Client: The target is a transcriptional regulator from Pseudomonadota, possibly just one domain, and the binder is a nanobody.

Target: MGIIKKETNVTPTFSEKPTPEEVKAARINAGLTQVQAAARFGYSLRNWQAKEDAGSNGRSLSIGEYELLLLMGNSHPTLVATHRVVTKLTNK

Starting binder: QVQLQESGGGLVQAGGSLRLSCAASGSISSGAFLTWYRQAPGKQREWVATMRSNGGADYASSVEGRFTLSRDNAKNTVYLQMNSLKPEDTAVYYCNLFNGGRGYWGQGTQVTVSS

This is the structural model for those sequences.
């Protein structure tokens, strides 16, 4: 068995879903409006707003969704993300 | 692990200015960012401003144009310059350092704006 790189660790980065305040803070840090975040994550605006509302317990982002949001804001504790470079090739 | 020291609160006349400081120390990641919140008596805590990890600044509409974030990287300190203060700005102001995906709260500093 070869050594599996850290990225294949099946343990979640966080033990709990983010709080609504954490979701709002991470969204703002990522430079997203609520409309943009909802669209990016596949939610209606109303459903996204519920994820930032303390009265909506149990409907926050999943841990995986939160990790993506942190990556978009360059705030993930252990990972960075960059856009893939797309180069048009003109050679044969 | 992370320590925050807030300062700069006080009593000021309407139309006046204050500068709040939030100094951070400890194990701070490159992706950390800092947010100011405030809470007036009997109200929910509200977002005021965020200094993004990339240095960008965002403001609540109620303070935009009057409040300005700045940062001194050598001191790991974020400042909130508050100009043209109004009685409705009266609140306890909290800084929150978001480090490693979790927020760490300061103890808060009282700002009181008299008419």

Where is the site?

Consultant: It centres on the target helix spanning Glu21 to Ala30, with Tyr66 and the loop around Ser75 alongside. Numbering is sequential along each chain, not an antibody scheme. Structures and outcomes alike are computed, with nothing measured in a lab.

Client: In the binder's CDR2, Arg52 rests against target Asn29, while Ser53 hydrogen-bonds to Asn29 and Gly73. Is binding lower or higher after R52S+S53L?

Consultant: Lower, by prediction. Ser52 only grazes the target, and Leu53 keeps the backbone bond to Asn29 but trades the side-chain bonds for packing. Either change could be responsible.

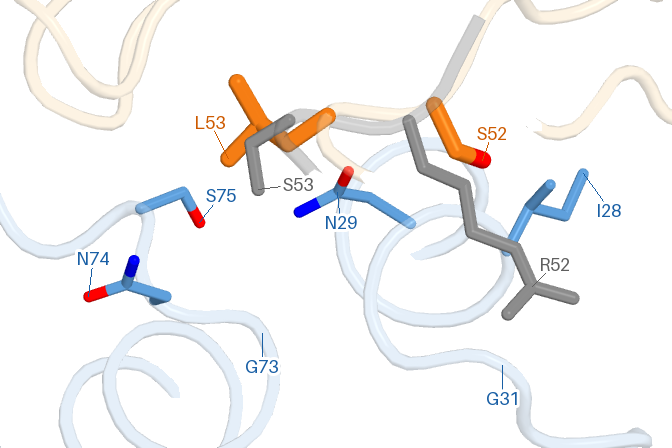
R52S+S53L near target Ile28, Asn29 and Ser75, with old side chains gray, new ones orange and target residues blue. Throughout, dashed lines are the polar contacts of just the one model drawn; the text counts only contacts that most of the models share.

Client: Phe33 in CDR1 lies against target Ala25, Asn29 and Ser75. How does the F33W variant rank against the running best?

Consultant: Far below it in predicted binding. No reliable pose emerges; the double ring may be too large.

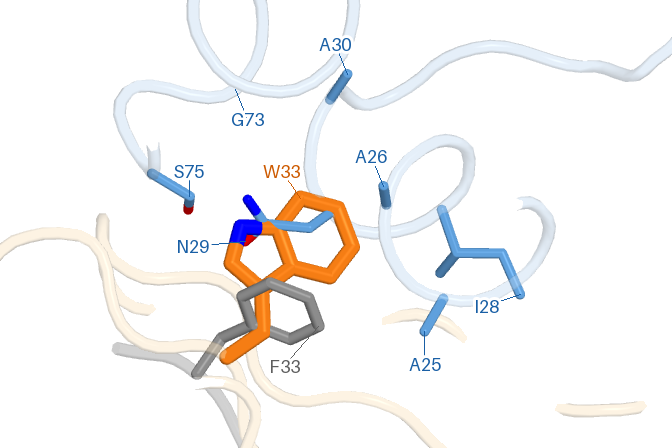
F33W overlaid on the earlier pose, near target Ala25, Asn29 and Ser75.

Client: Binder Gly31 bonds through its backbone to target Ser75, and binder Thr50 touches target Ile28. Does G31Q+T50F make a worse binder?

Consultant: Yes, it is predicted to bind far worse, with no dependable pose. Both changes add bulk, so either might crowd the interface.

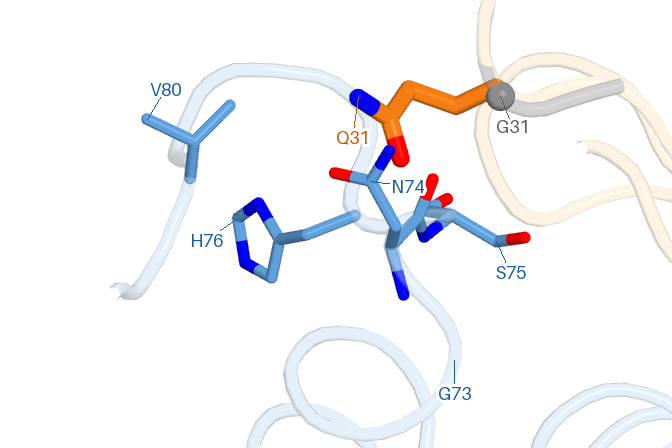
G31Q overlaid on the earlier pose, near target Asn74 and Ser75.

Client: Suppose the binder acquires S53T, at the serine bonded to target Asn29 and Gly73. Which way does binding move?

Consultant: Probably nowhere; the prediction stays about flat, so serine remains. Threonine preserves both bonds to Asn29, which may matter more than the lost one to Gly73.

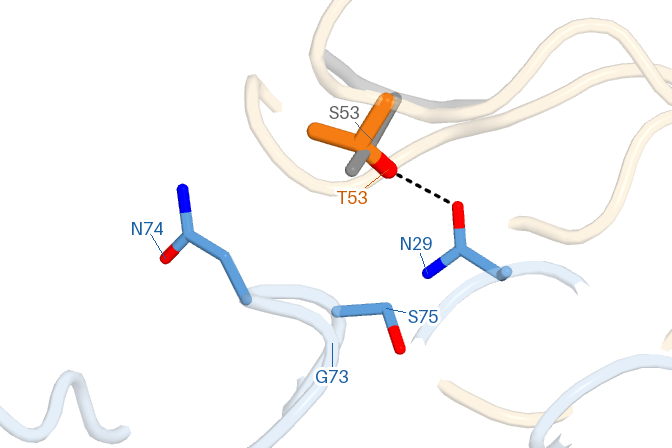
S53T beside target Asn29 and Gly73.

Client: Is binding lower or higher after F33R, replacing the ring against target Ala25, Asn29 and Ser75?

Consultant: Much lower, as modelled, and the pose is uncertain. A charged side chain probably suits this partly nonpolar patch poorly.

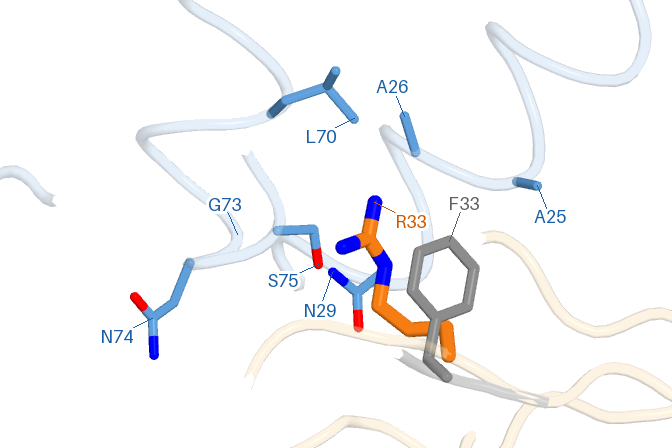
F33R overlaid on the earlier pose, near target Ala25, Asn29 and Leu70.

Client: Where does F33Q, replacing the same ring, rank?

Consultant: Far below the running best in the predictions, without a trustworthy pose. Glutamine is neutral, suggesting that lost ring packing matters even without added charge.

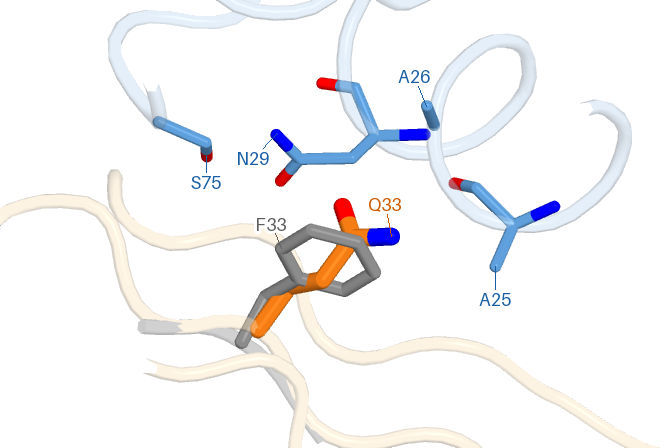
F33Q overlaid on the earlier pose, near target Ala25 and Asn29.

Client: Phe98 in CDR3 contacts target Glu22 and Ala25. Is the binder worse after F98H?

Consultant: No, it is predicted to bind better and becomes the running best. His98 still touches Glu22, and binder Gly103 gains a backbone bond to that glutamate, though binder Gly31 loses its bond to target Ser75. A smaller ring may let CDR3 settle closer.

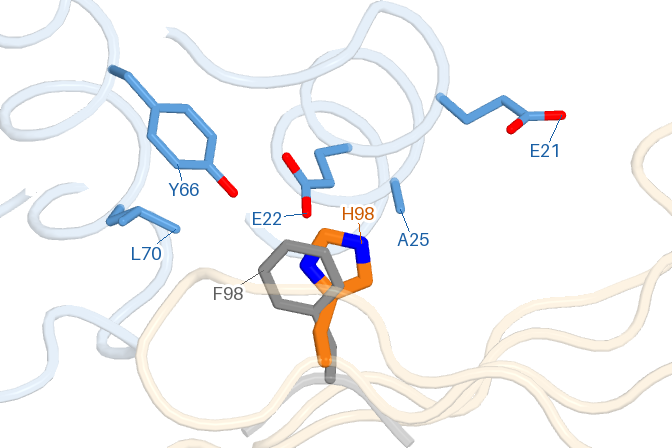
F98H among target Glu22, Ala25 and Tyr66.

Client: Binder Gly31 now only brushes target Asn74 and Ser75. Which direction would binding move with G31H?

Consultant: Sharply downward, the prediction says. No pose is convincing; perhaps the loop needs glycine's small size or flexibility.

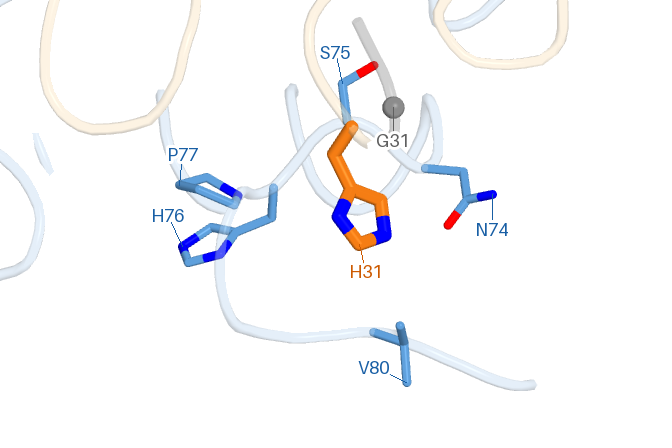
G31H near target Asn74, Ser75 and His76.

Client: Binder Phe33 still meets target Ala25, Asn29 and Ser75. Does F33L lower or raise binding?

Consultant: It greatly lowers predicted binding and leaves the pose unsettled. Hydrophobicity alone seems insufficient here.

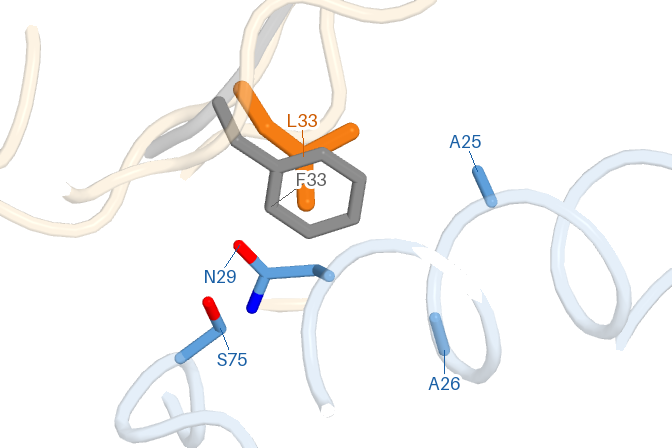
F33L near target Ala25, Asn29 and Ser75.

Client: F33W+G100E changes that same ring and a CDR3 glycine skimming target Phe14 and Pro77. How does it rank?

Consultant: Far below the running best, as computed, with no reliable pose. The earlier F33W variant suggests tryptophan could explain this, leaving the glutamate's effect unknown.

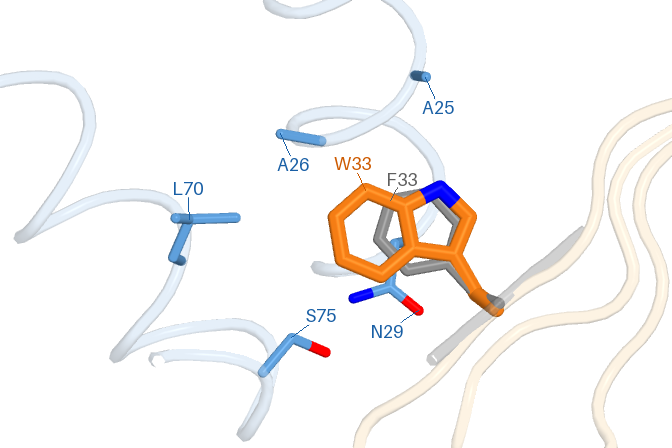
F33W near target Ala25, Asn29 and Leu70.

Client: Asp58 in CDR2 touches target Ile28, and the backbone of Gly103 in CDR3 bonds to target Glu22. Is D58V+G103S a worse binder?

Consultant: No, its predicted binding is better, and both changes carry forward. Val58 offers Ile28 a nonpolar partner, while Ser103 keeps the backbone bond and adds a hydrogen bond to target Glu21. Binder Tyr37 and Arg52 gain bonds to target Glu21 and Asn29 respectively, while binder Arg45 loses its salt bridge to Glu21. Either change could supply the benefit.

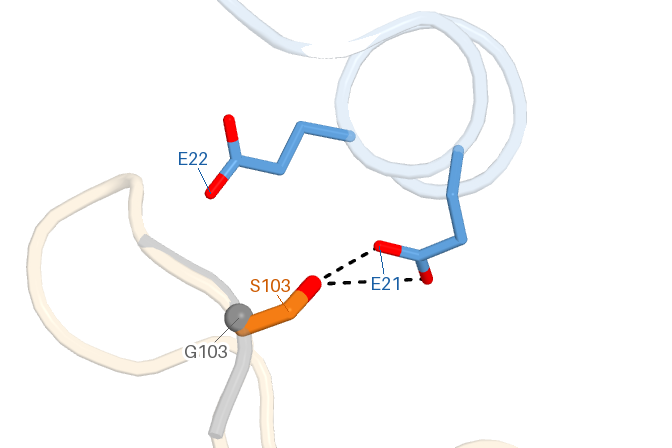
G103S beside target Glu21 and Glu22.

Client: Binder Val58 now sits on target Ile28; binder Asn99 has no consistent contact. Where would V58N+N99Q send binding?

Consultant: Steeply downward in the prediction, with no secure pose. Asn58 may suit Ile28 poorly, or Gln99 may disturb CDR3; the effects cannot be separated.

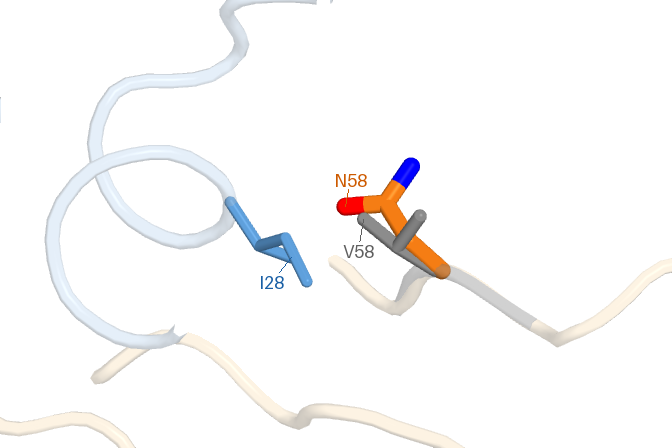
V58N overlaid on the earlier pose, beside target Ile28.

Client: Is binding lower or higher after G31L, at the glycine lightly touching target Asn74 and Ser75?

Consultant: Far lower, as modelled. Leu31 gains packing and a backbone bond with Ser75, but the binder loses hydrogen bonds to target Glu21 and Tyr66. Bulk here may compromise the fit elsewhere.

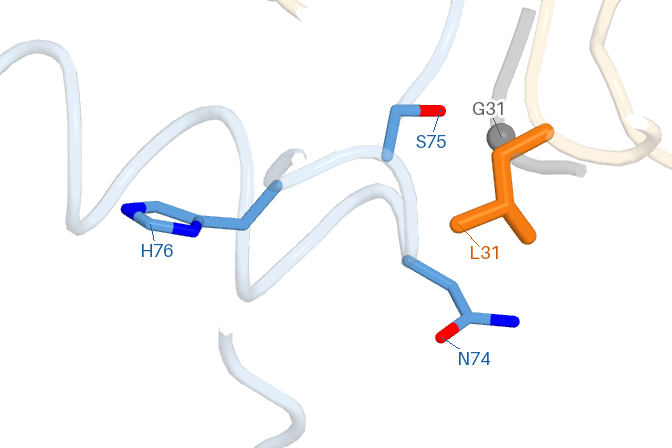
G31L beside target Asn74, Ser75 and His76.

Client: Binder Ser53 still bonds to target Asn29 and Gly73. How does S53V rank?

Consultant: About level in predicted binding, so the running best stands. Val53 keeps the backbone bond to Asn29 and nestles against it and target Asn74, perhaps offsetting the lost hydroxyl bonds.

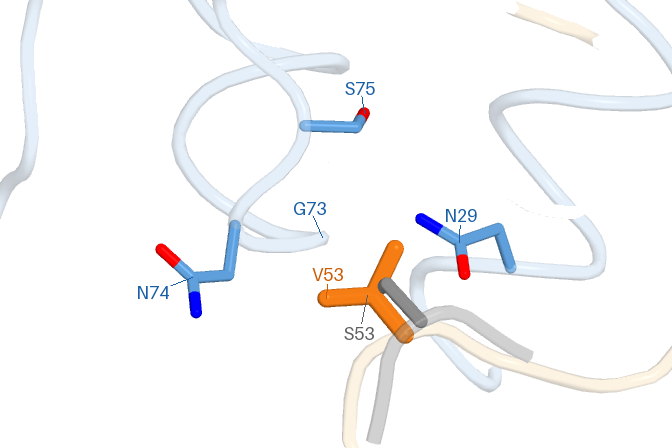
S53V beside target Asn29 and Asn74.

Client: Binder Gly100 hardly reaches target Phe14 and Pro77. Is the binder worse with G100Y?

Consultant: No, it is expected to bind about the same, and glycine stays. Tyr100 leans on Pro77, and CDR1 gains contacts too. The contacts do not explain why this brings no benefit.

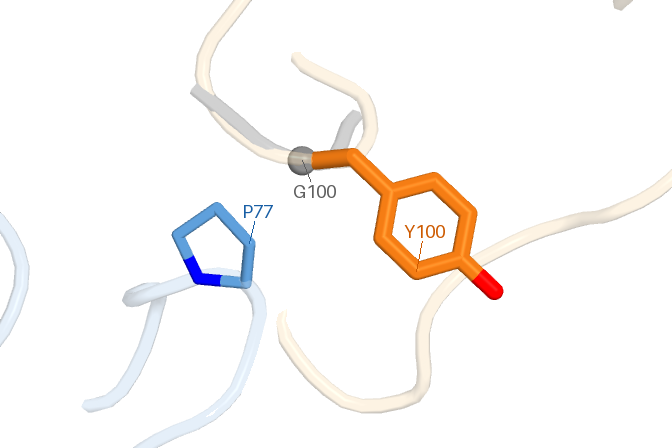
G100Y beside target Pro77.

Client: Binder His98 now touches target Glu22 and hydrogen-bonds to target Tyr66. If the running best acquires H98I, which way does binding go?

Consultant: Upward, by prediction, and the change is kept. Ile98 retains the Glu22 contact, binder Phe33 now reaches target Ala26 and Leu70, and binder Gly31 regains its bond to target Ser75. Several hydrogen bonds disappear, including histidine's, so the compact side chain may help by improving neighbouring packing.

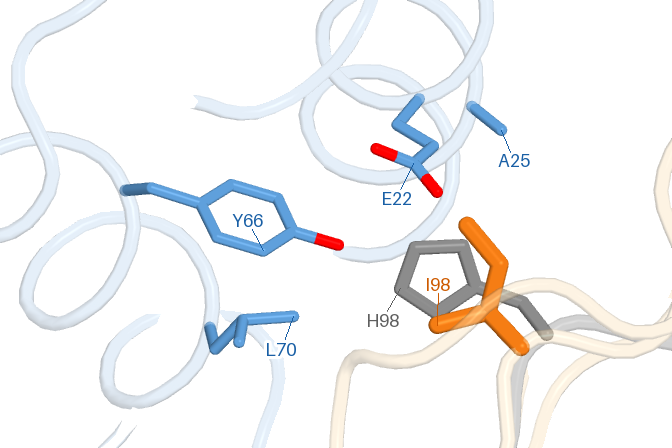
H98I among target Glu22, Tyr66 and Leu70.

Client: With binder Ile98 against target Glu22, is binding lower or higher after I98D?

Consultant: Much lower, as computed. The binder shifts, leaving Asp98 just grazing target Gln34 and breaking framework contacts with target Glu21. Repulsion from the two glutamates is a likely cause.

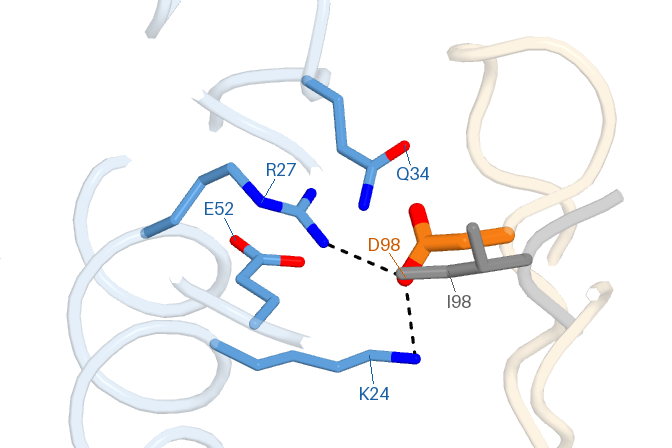
I98D near target Lys24 and Gln34, with the old binder overlaid on the new pose.

Client: Binder Phe33 now contacts target Ala25, Ala26, Asn29, Leu70 and Ser75. Where does F33N rank?

Consultant: Far below the running best in predicted binding. The pose moves, and Asn33 merely brushes Asn29. It is probably too small and polar to replace the ring.

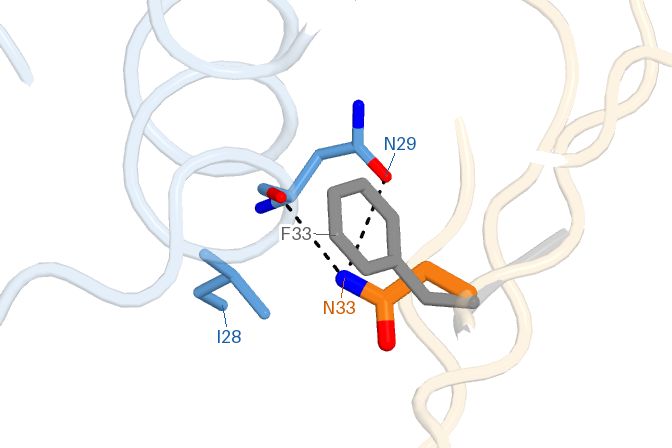
F33N near target Ile28 and Asn29, with the old binder overlaid on the new pose.

Client: With the ring making those same contacts, is this running best worse after F33L?

Consultant: Yes, it is predicted to bind far worse. Leu33 reaches target Ala25 and Asn29 but misses Ala26, Leu70 and Ser75, suggesting it cannot cover the patch as a flat ring does.

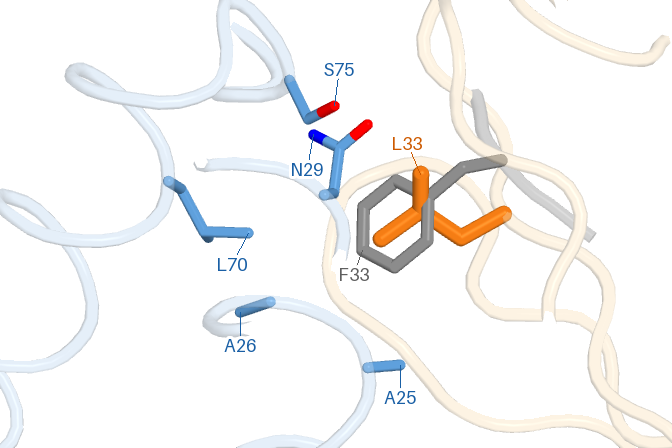
F33L among target Ala25, Ala26, Asn29, Leu70 and Ser75.

Client: Which design comes out best overall?

Consultant: The one carrying D58V+F98I+G103S relative to the start. It is predicted to bind far better than the starting binder, with a confidently modelled interface.

Final binder: QVQLQESGGGLVQAGGSLRLSCAASGSISSGAFLTWYRQAPGKQREWVATMRSNGGAVYASSVEGRFTLSRDNAKNTVYLQMNSLKPEDTAVYYCNLINGGRSYWGQGTQVTVSS

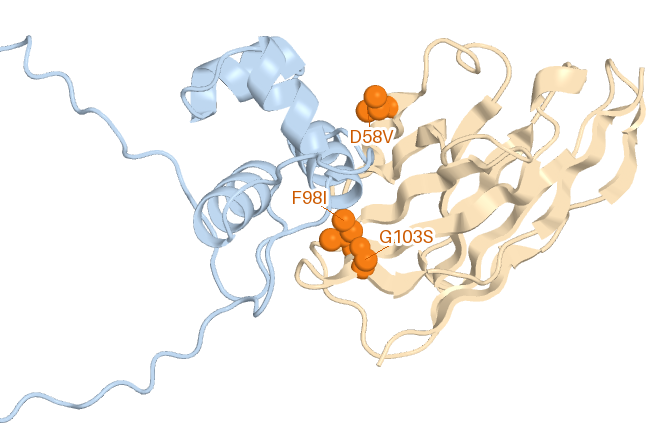
The final complex, with the target pale blue, the binder pale orange and side chains differing from the start as orange spheres.

Client: What does this target want from a binder?

Consultant: The predictions favor phenylalanine at binder position 33, spanning the patch around target Ala25, Asn29 and Leu70, and a compact, uncharged residue at 98, with isoleucine the best tried. They favor Val58 and Ser103 as a pair: the valine joins binder Trp47 and Thr50 around target Ile28, and the serine hydrogen-bonds to target Glu22.

Binder Tyr37 and Arg45 engage target Glu21, while binder Arg52 and Ser53 hold target Asn29. Position 53 also accepts threonine or valine, and 100 accepts tyrosine, without predicted gain. The predictions argue against replacing Phe33, adding bulk at binder Gly31, or placing an acid at 98 beside the target's glutamates.